# Stepwise mutation of a nanobody against a DUF4279 domain-containing protein

The target is a DUF4279 domain-containing protein from Mesorhizobium.

Target sequence: MSPRPSLRFFGDTLDPQEISRQLACAPTTAERKGDLMGPKRNIIARTGGWKLSFVEGQGDQLDRQISRLLAATVASSEVWKHLTQAFEADVFCGVWLDEPMQGLSLEPATLAELGLRGLRLELDIYYSDPTDPEE

Starting nanobody, numbered sequentially along the chain: QVQLVETGGGLVQPGGSLRLSCTASGFDVDYFRITWYRQAPGKQRELVAVIYPFGGPTNYTDSVRGRFTISRDNTKNMVYLQMNSLKPEDTAVYYCNVRNSSSWGQGTQVTVSS

Predicted complex (target, then binder):
Amino acid sequence: MSPRPSLRFFGDTLDPQEISRQLACAPTTAERKGDLMGPKRNIIARTGGWKLSFVEGQGDQLDRQISRLLAATVASSEVWKHLTQAFEADVFCGVWLDEPMQGLSLEPATLAELGLRGLRLELDIYYSDPTDPEE
Amino acid sequence: QVQLVETGGGLVQPGGSLRLSCTASGFDVDYFRITWYRQAPGKQRELVAVIYPFGGPTNYTDSVRGRFTISRDNTKNMVYLQMNSLKPEDTAVYYCNVRNSSSWGQGTQVTVSS
Repeated sequence: MSPRPSLRFFGDTLDPQEISRQLACAPTTAERKGDLMGPKRNIIARTGGWKLSFVEGQGDQLDRQISRLLAATVASSEVWKHLTQAFEADVFCGVWLDEPMQGLSLEPATLAELGLRGLRLELDIYYSDPTDPEE
Repeated sequence: QVQLVETGGGLVQPGGSLRLSCTASGFDVDYFRITWYRQAPGKQRELVAVIYPFGGPTNYTDSVRGRFTISRDNTKNMVYLQMNSLKPEDTAVYYCNVRNSSSWGQGTQVTVSS
């Protein structure tokens, strides 16, 4: 499995430039509520969003990718508390299993970094059996 | 404000079809896992179908696999459940939900009866 986590903030009043300033980090994608999105610009953003996806180190375990993702930001604990109280925030990852049953682990330090920042870890875990017609 | 509103239910004969709609406001449906559930009288709410974000896969409970199709329309911010070959056992109130939220809409009643 090759997980790629994203740091995400959502909210109706979200100003992407302000999030970037407070985290000292530019997002991969961002929008204000009402912005036009998509390749045809025909999707209206139903809320504001700020998302950072980190591609460097593909093939690493999820734990290391989360640590690297968070290390791309520079902010005090007070800034993090303010942001995660003001906005819906998570670290999101789609986890595509190679086998029907697999496990993963996060080290205590990684869990502490998420918890101290007030970040939910959101995992969408799935497996596609090659014989399954679902896809 | 995050809301999901279910529509499209009704009375249909066995073998018939219905399309349920889940209209989302306050969030973009492409960013989150959306799940259809159903609840028959006297029974627990059960998972029916799931669609994962960003062009991700879909999955179904065994009793509806091959008969129901879940899909997403980002331009309308909607998720659909196409229900074909309906059986009396499909009679239930159908709900859509985001990320296993504890917040539920009113649902939409589907009744399959001769």

Every structure and every effect reported here is computed, not measured: each effect rests on an interface score from a structure prediction model.

**Step 1.** The mutations are F54L in CDR2 and R99Q in CDR3. Phe54 packs against the target's Phe92. Arg99 forms salt bridges with target Glu88 and Asp90 and packs on Glu122, with target Arg8 and Arg120 nearby. The double mutant is a poorer predicted binder, and the current lead is unchanged. Leu54 has no steady contact, and Gln99 keeps only a hydrogen bond to Glu122. Binder Tyr31 and Arg33 also lose bonds, to Glu31 and Glu122. A likely reason is that neutral glutamine cannot form Arg99's salt bridges, though F54L may contribute.

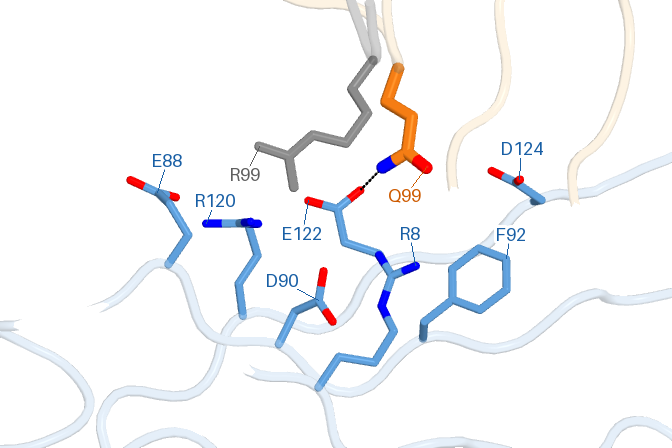
R99Q, with the old side chain in gray, the new one in orange and target residues, including Glu88, Asp90 and Glu122, in blue. Throughout, dashed lines are the polar contacts of just the one model drawn; the text goes by what most predictions agree on, which may be fewer bonds.

**Step 2.** Y31L in CDR1 is paired with Y52W in CDR2. Tyr31 makes a backbone hydrogen bond to target Arg8, packs on Phe10 and Lys51, and hydrogen-bonds to Glu31. Tyr52 packs on target Asp124 and Tyr126. The pair is expected to be a much weaker binder and is dropped. The model offers no trustworthy placement, so new contacts cannot be read. Leucine cannot replace tyrosine's hydrogen bond to Glu31, which may be part of the loss.

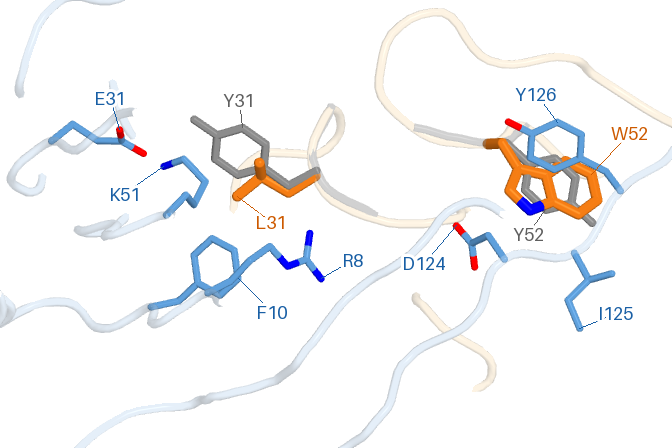
Y31L and Y52W laid onto the earlier design's pose, near target Arg8, Phe10, Lys51 and Asp124.

**Step 3.** D28Y in CDR1 joins P57K in CDR2. Asp28 sits near target Glu31, a like charge, while packing on Ala45 and Arg46 and hydrogen-bonding to the backbone of Arg46. Pro57 packs on target Trp96, Tyr126 and Glu135. By the score the variant is far inferior, and the current lead stands. Its binding pose is too uncertain to interpret. Tyrosine is much bulkier than aspartate and may crowd its surroundings, but P57K could equally be responsible.

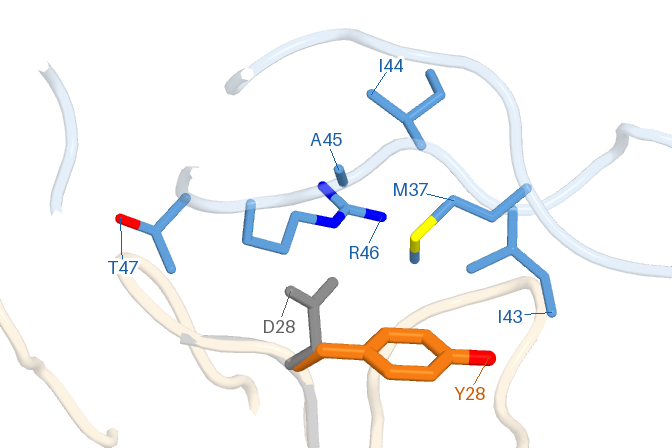
D28Y laid onto the earlier design's pose, near target Ala45, Arg46 and Thr47.

**Step 4.** The mutations are F32Y in CDR1 and F54W in CDR2. Phe32 packs on target Phe10, and Phe54 on target Phe92. Together the changes are predicted to destabilize the complex strongly, and neither is kept. No dependable arrangement emerges at the interface. Both replacements are aromatic, so loss of aromaticity is not the explanation; tyrosine's added polarity or tryptophan's added size may be.

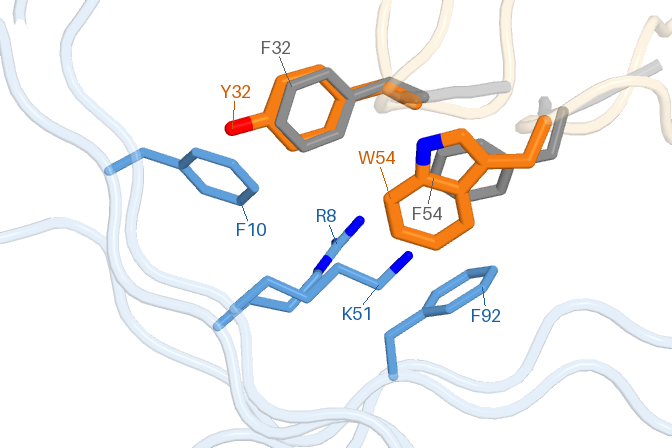
F32Y and F54W, with target Phe10 and Phe92 among the residues drawn.

**Step 5.** F27Y in CDR1 is tried with R99K in CDR3. Phe27 only grazes target Arg46 and Thr47, whereas Arg99 holds its salt bridges to Glu88 and Asp90 and packs on Glu122. The modelled interaction gets much weaker, leaving the current lead in place. The prediction gives no reliable contacts for either new residue. Lysine keeps arginine's positive charge, so charge alone does not explain the result.

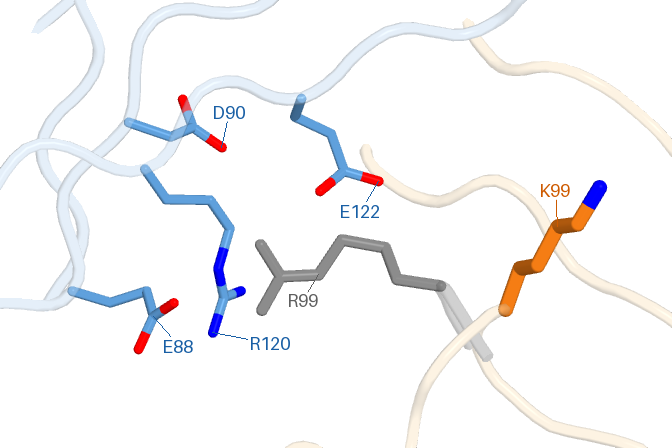
R99K laid onto the earlier design's pose, near target Glu88, Asp90, Arg120 and Glu122.

**Step 6.** Two CDR1 mutations, D28Y and Y31N, come together. Asp28 contacts target Ala45 and Arg46 beside Glu31; Tyr31 bonds to Arg8 and Glu31 and packs on Phe10 and Lys51. This variant is a far poorer predicted binder, and it is set aside. Where the nanobody would sit is left unresolved. Asparagine is smaller than tyrosine and lacks its aromatic ring, so packing on Phe10 probably suffers, while Tyr28 again adds bulk.

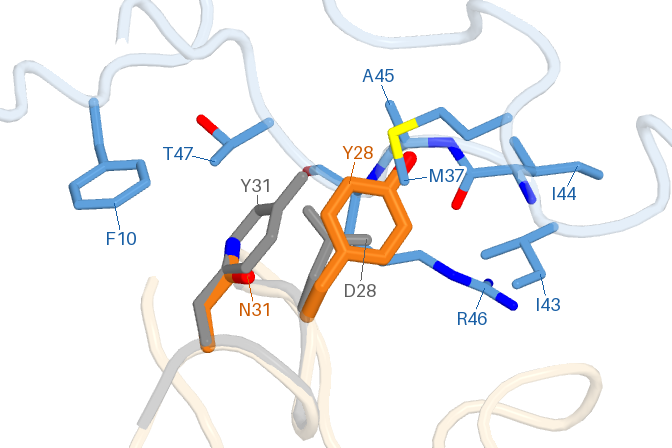
D28Y and Y31N laid onto the earlier design's pose, near target Phe10, Ala45 and Arg46.

**Step 7.** F27Q in CDR1 accompanies N59V in CDR2. Phe27 makes slight contact with target Arg46 and Thr47, and Asn59 has no steady contact with the target. The pair is expected to be a much weaker binder, so the current lead remains. The modelled pose cannot be relied on. So little contact is at stake that the interface does not explain the size of the drop; swapping a large hydrophobic residue for a polar one may disturb the loop itself.

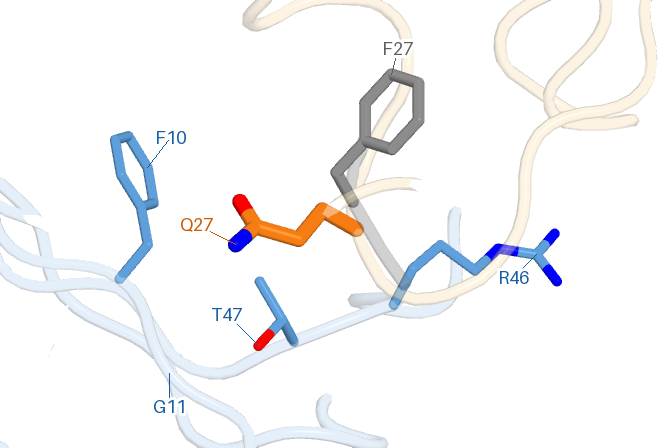
F27Q laid onto the earlier design's pose, near target Phe10, Gly11, Arg46 and Thr47.

**Step 8.** Y31V in CDR1 is combined with R99S in CDR3. Tyr31 bonds to target Arg8 and Glu31 and packs on Phe10 and Lys51, while Arg99 forms salt bridges with Glu88 and Asp90. The double mutant proves far inferior by the score and is not carried forward. Again, the contacts it would make remain unclear. Serine is short and uncharged, so it cannot replace arginine's salt bridges, and valine lacks tyrosine's hydroxyl; the two effects cannot be separated.

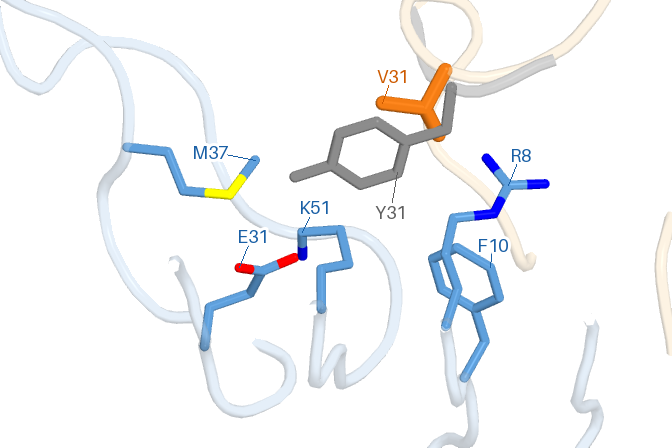
Y31V laid onto the earlier design's pose, near target Arg8, Phe10, Glu31 and Lys51.

**Step 9.** R33G in CDR1 is paired with Y52D in CDR2. Arg33 forms salt bridges with target Glu122 and Asp124 and packs on Asp124; Tyr52 packs on Asp124 and Tyr126. The complex is predicted to be severely destabilized, and the current lead is retained. The model cannot settle on a binding mode. The likely cause is electrostatic: one mutation removes a positive charge facing target acids, and the other adds a negative charge beside Asp124.

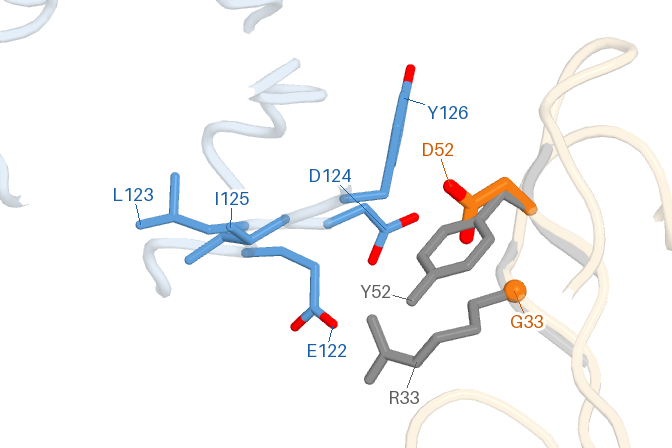
R33G and Y52D laid onto the earlier design's pose, near target Glu122, Asp124 and Tyr126.

**Step 10.** The mutations are G26T in CDR1 and P57F in CDR2. Gly26 lies at the edge of target Arg46 and Thr47, and Pro57 packs on Trp96, Tyr126 and Glu135. This design is a poorer predicted binder, so neither change is adopted. Thr26 keeps the same marginal contact. Phe57 still packs on Trp96 and Tyr126 but loses Glu135, while binder Arg65 gains a salt bridge with target Glu134. The contacts do not clearly explain the decline.

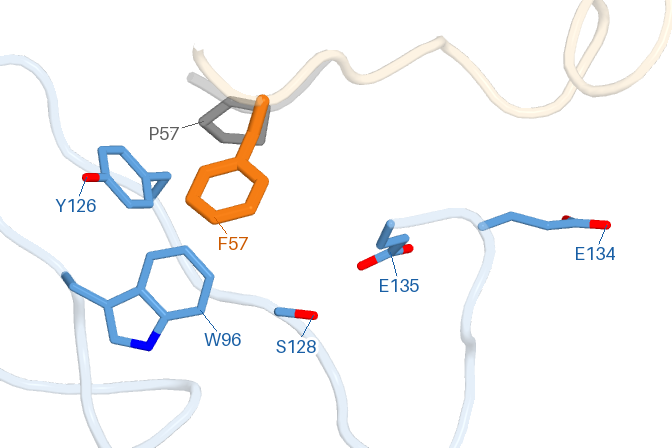
P57F, with target Trp96, Tyr126, Glu134 and Glu135 among the residues drawn.

**Step 11.** Y31D and R33Y both fall in CDR1. Tyr31 bonds to target Arg8 and Glu31 and packs on Phe10 and Lys51; Arg33 forms salt bridges with Glu122 and Asp124. The modelled interaction becomes far weaker, and the current lead holds. No firm pose supports a reading of the new contacts. Neutral Tyr33 cannot form arginine's salt bridges, a plausible reason, although Y31D changes at the same time.

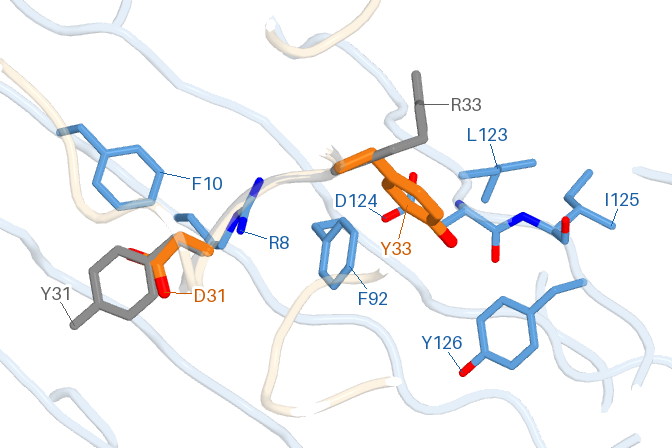
Y31D and R33Y laid onto the earlier design's pose, near target Arg8, Phe10 and Asp124.

**Step 12.** V29I and Y31D are both in CDR1. Val29 has no steady target contact, while Tyr31 has the bonds and packing described in step 11. The pair is a better predicted binder and becomes the current lead. Ile29 still makes no steady contact. Asp31 keeps the backbone hydrogen bond to Arg8 and the packing on Phe10, gives up the bond to Glu31, and gains a salt bridge with Lys51. That opposite-charge pairing probably helps, though V29I may share the credit.

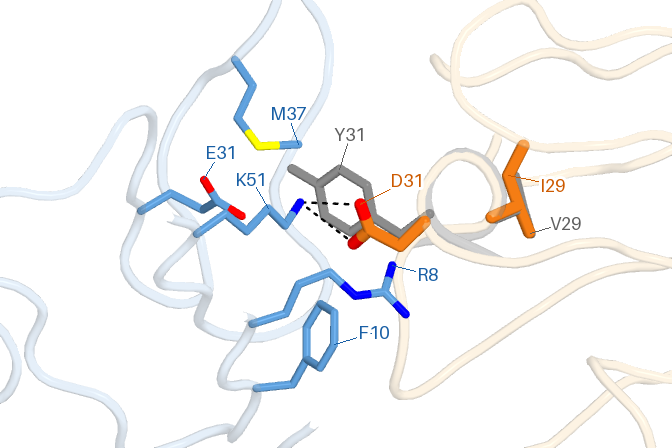
V29I and Y31D, with target Arg8, Phe10, Glu31 and Lys51 among the residues drawn.

**Step 13.** The neighbouring CDR1 mutations D31F and F32W are made on the new lead. Asp31 has its salt bridge with target Lys51 and its contacts with Arg8 and Phe10; Phe32 packs on Phe10. The result is expected to be a much weaker binder, and both are rejected. The predicted placement is not dependable. Phenylalanine has no charge to pair with Lys51, which may matter, but the larger Trp32 is a confounding change.

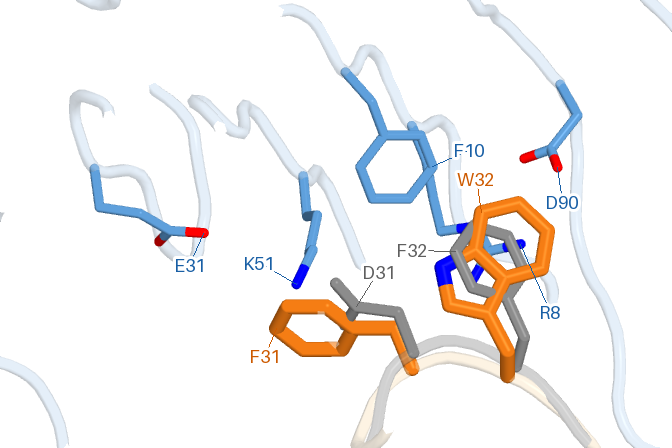
D31F and F32W laid onto the earlier design's pose, near target Arg8, Phe10 and Lys51.

**Step 14.** D28N in CDR1 is combined with G55D in CDR2. Asp28 packs on target Ala45 and Arg46, hydrogen-bonds to the backbone of Arg46, and lies near like-charged Glu31. Gly55 has no steady contact. The variant is superior by the score and replaces the current lead. Asn28 keeps the hydrogen bond and the packing on Ala45. Asp55 touches nothing steadily, and Phe54 loses its packing on Phe92. Removing a negative charge near Glu31 may ease repulsion, but the role of G55D is unresolved.

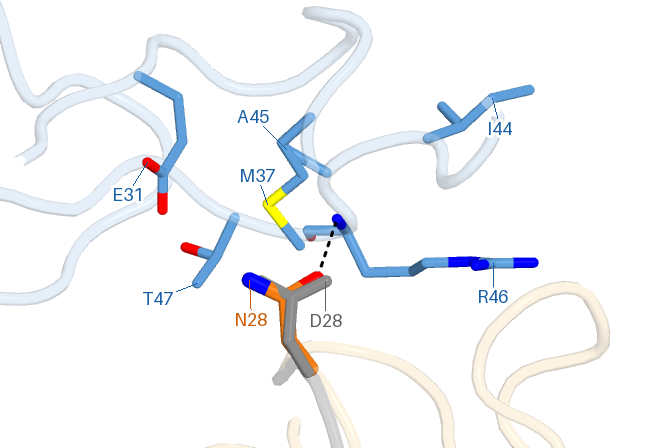
D28N, with target Glu31, Ala45 and Arg46 among the residues drawn.

**Step 15.** I34M in CDR1 is joined by P53A in CDR2. Ile34 has no steady target contact, and Pro53 packs on target Phe92. Together they are predicted to stabilize the complex, and both enter the current lead. Met34 remains without steady contact. Ala53 still packs on Phe92 and adds a backbone hydrogen bond to Asp124. Arg33 gains a hydrogen bond to the backbone of Leu123, and Tyr52 gains one to the backbone of Ile125, along with packing there. Alanine's backbone is freer to hydrogen-bond than proline's, a likely contribution, though I34M is not excluded.

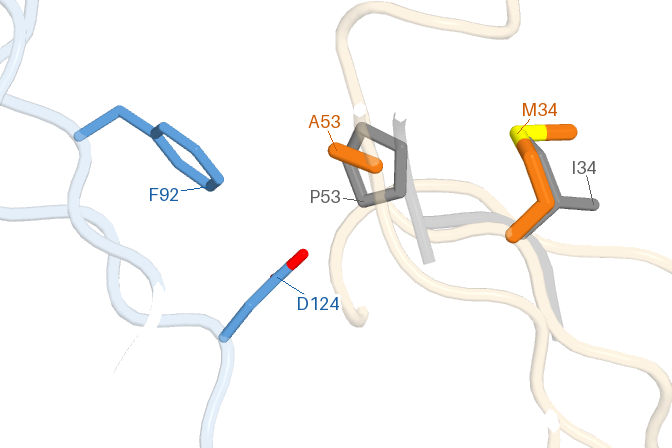
I34M and P53A, with target Phe92 and Asp124 drawn.

**Step 16.** D31S in CDR1 is paired with Y52H in CDR2. Asp31 bonds to target Arg8 and Lys51 and packs on Phe10; Tyr52 packs on Asp124, Ile125 and Tyr126 and hydrogen-bonds to the backbone of Ile125. The double mutant is inferior by the score, and the current lead is kept. Ser31 retains the Arg8 and Phe10 contacts but, being uncharged, loses the salt bridge. His52 gains a hydrogen bond to Asp124 but loses its contacts with Ile125. Either loss could account for the result.

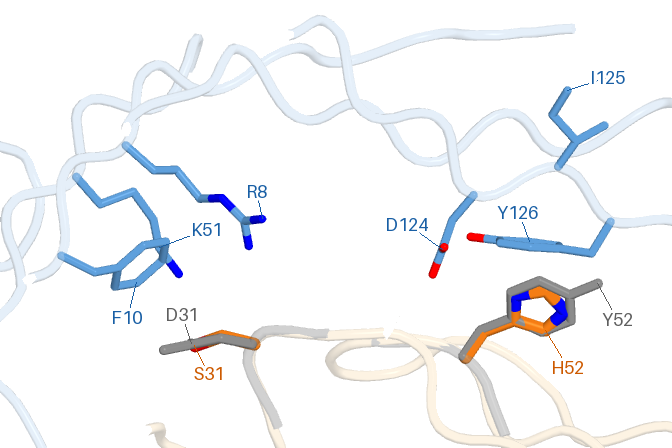
D31S and Y52H, with target Arg8, Lys51, Asp124 and Ile125 among the residues drawn.

The best design is therefore the lead from step 15, carrying D28N, V29I, Y31D, I34M, P53A and G55D. It is a far better predicted binder than the starting nanobody.

Final nanobody sequence: QVQLVETGGGLVQPGGSLRLSCTASGFNIDDFRMTWYRQAPGKQRELVAVIYAFDGPTNYTDSVRGRFTISRDNTKNMVYLQMNSLKPEDTAVYYCNVRNSSSWGQGTQVTVSS

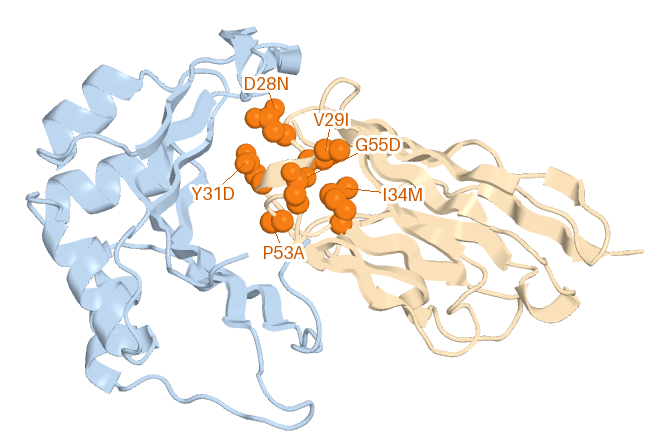
The whole final complex, with the target in pale blue, the binder in pale orange and the side chains that differ from the start as orange spheres.

**What this target wants from a binder.** The predictions favor positive charge against the target's acidic patch. Arg33 faces Glu122 and Asp124, and Arg99 faces Asp90. Every replacement tried at either position ranks poorer, including lysine at 99, so charge alone may not suffice, though each was tested with a partner mutation.

Position 31 favors aspartate, which can pair with Lys51; asparagine, serine and hydrophobic replacements all rank poorer in their pairs. Asp31 also fails alongside R33Y, so it does not rescue every context. At position 28, a small polar asparagine suits the site near Glu31 and Arg46, while tyrosine fails in both pairs that contain it.

Phe32 on Phe10 and Tyr52 on the Asp124–Tyr126 strand are aromatic positions best left alone, as even aromatic substitutes accompany losses. Phe54 also looks worth keeping, though step 14 improves without its contact with Phe92. Position 53 favors small alanine, and Pro57 outranks the lysine and phenylalanine variants. The changes at 29, 34 and 55 make no steady contact, so their separate value remains unknown.

The main things to avoid are losing positive charge at 33 or 99, adding negative charge beside Asp124, and placing bulk at 28.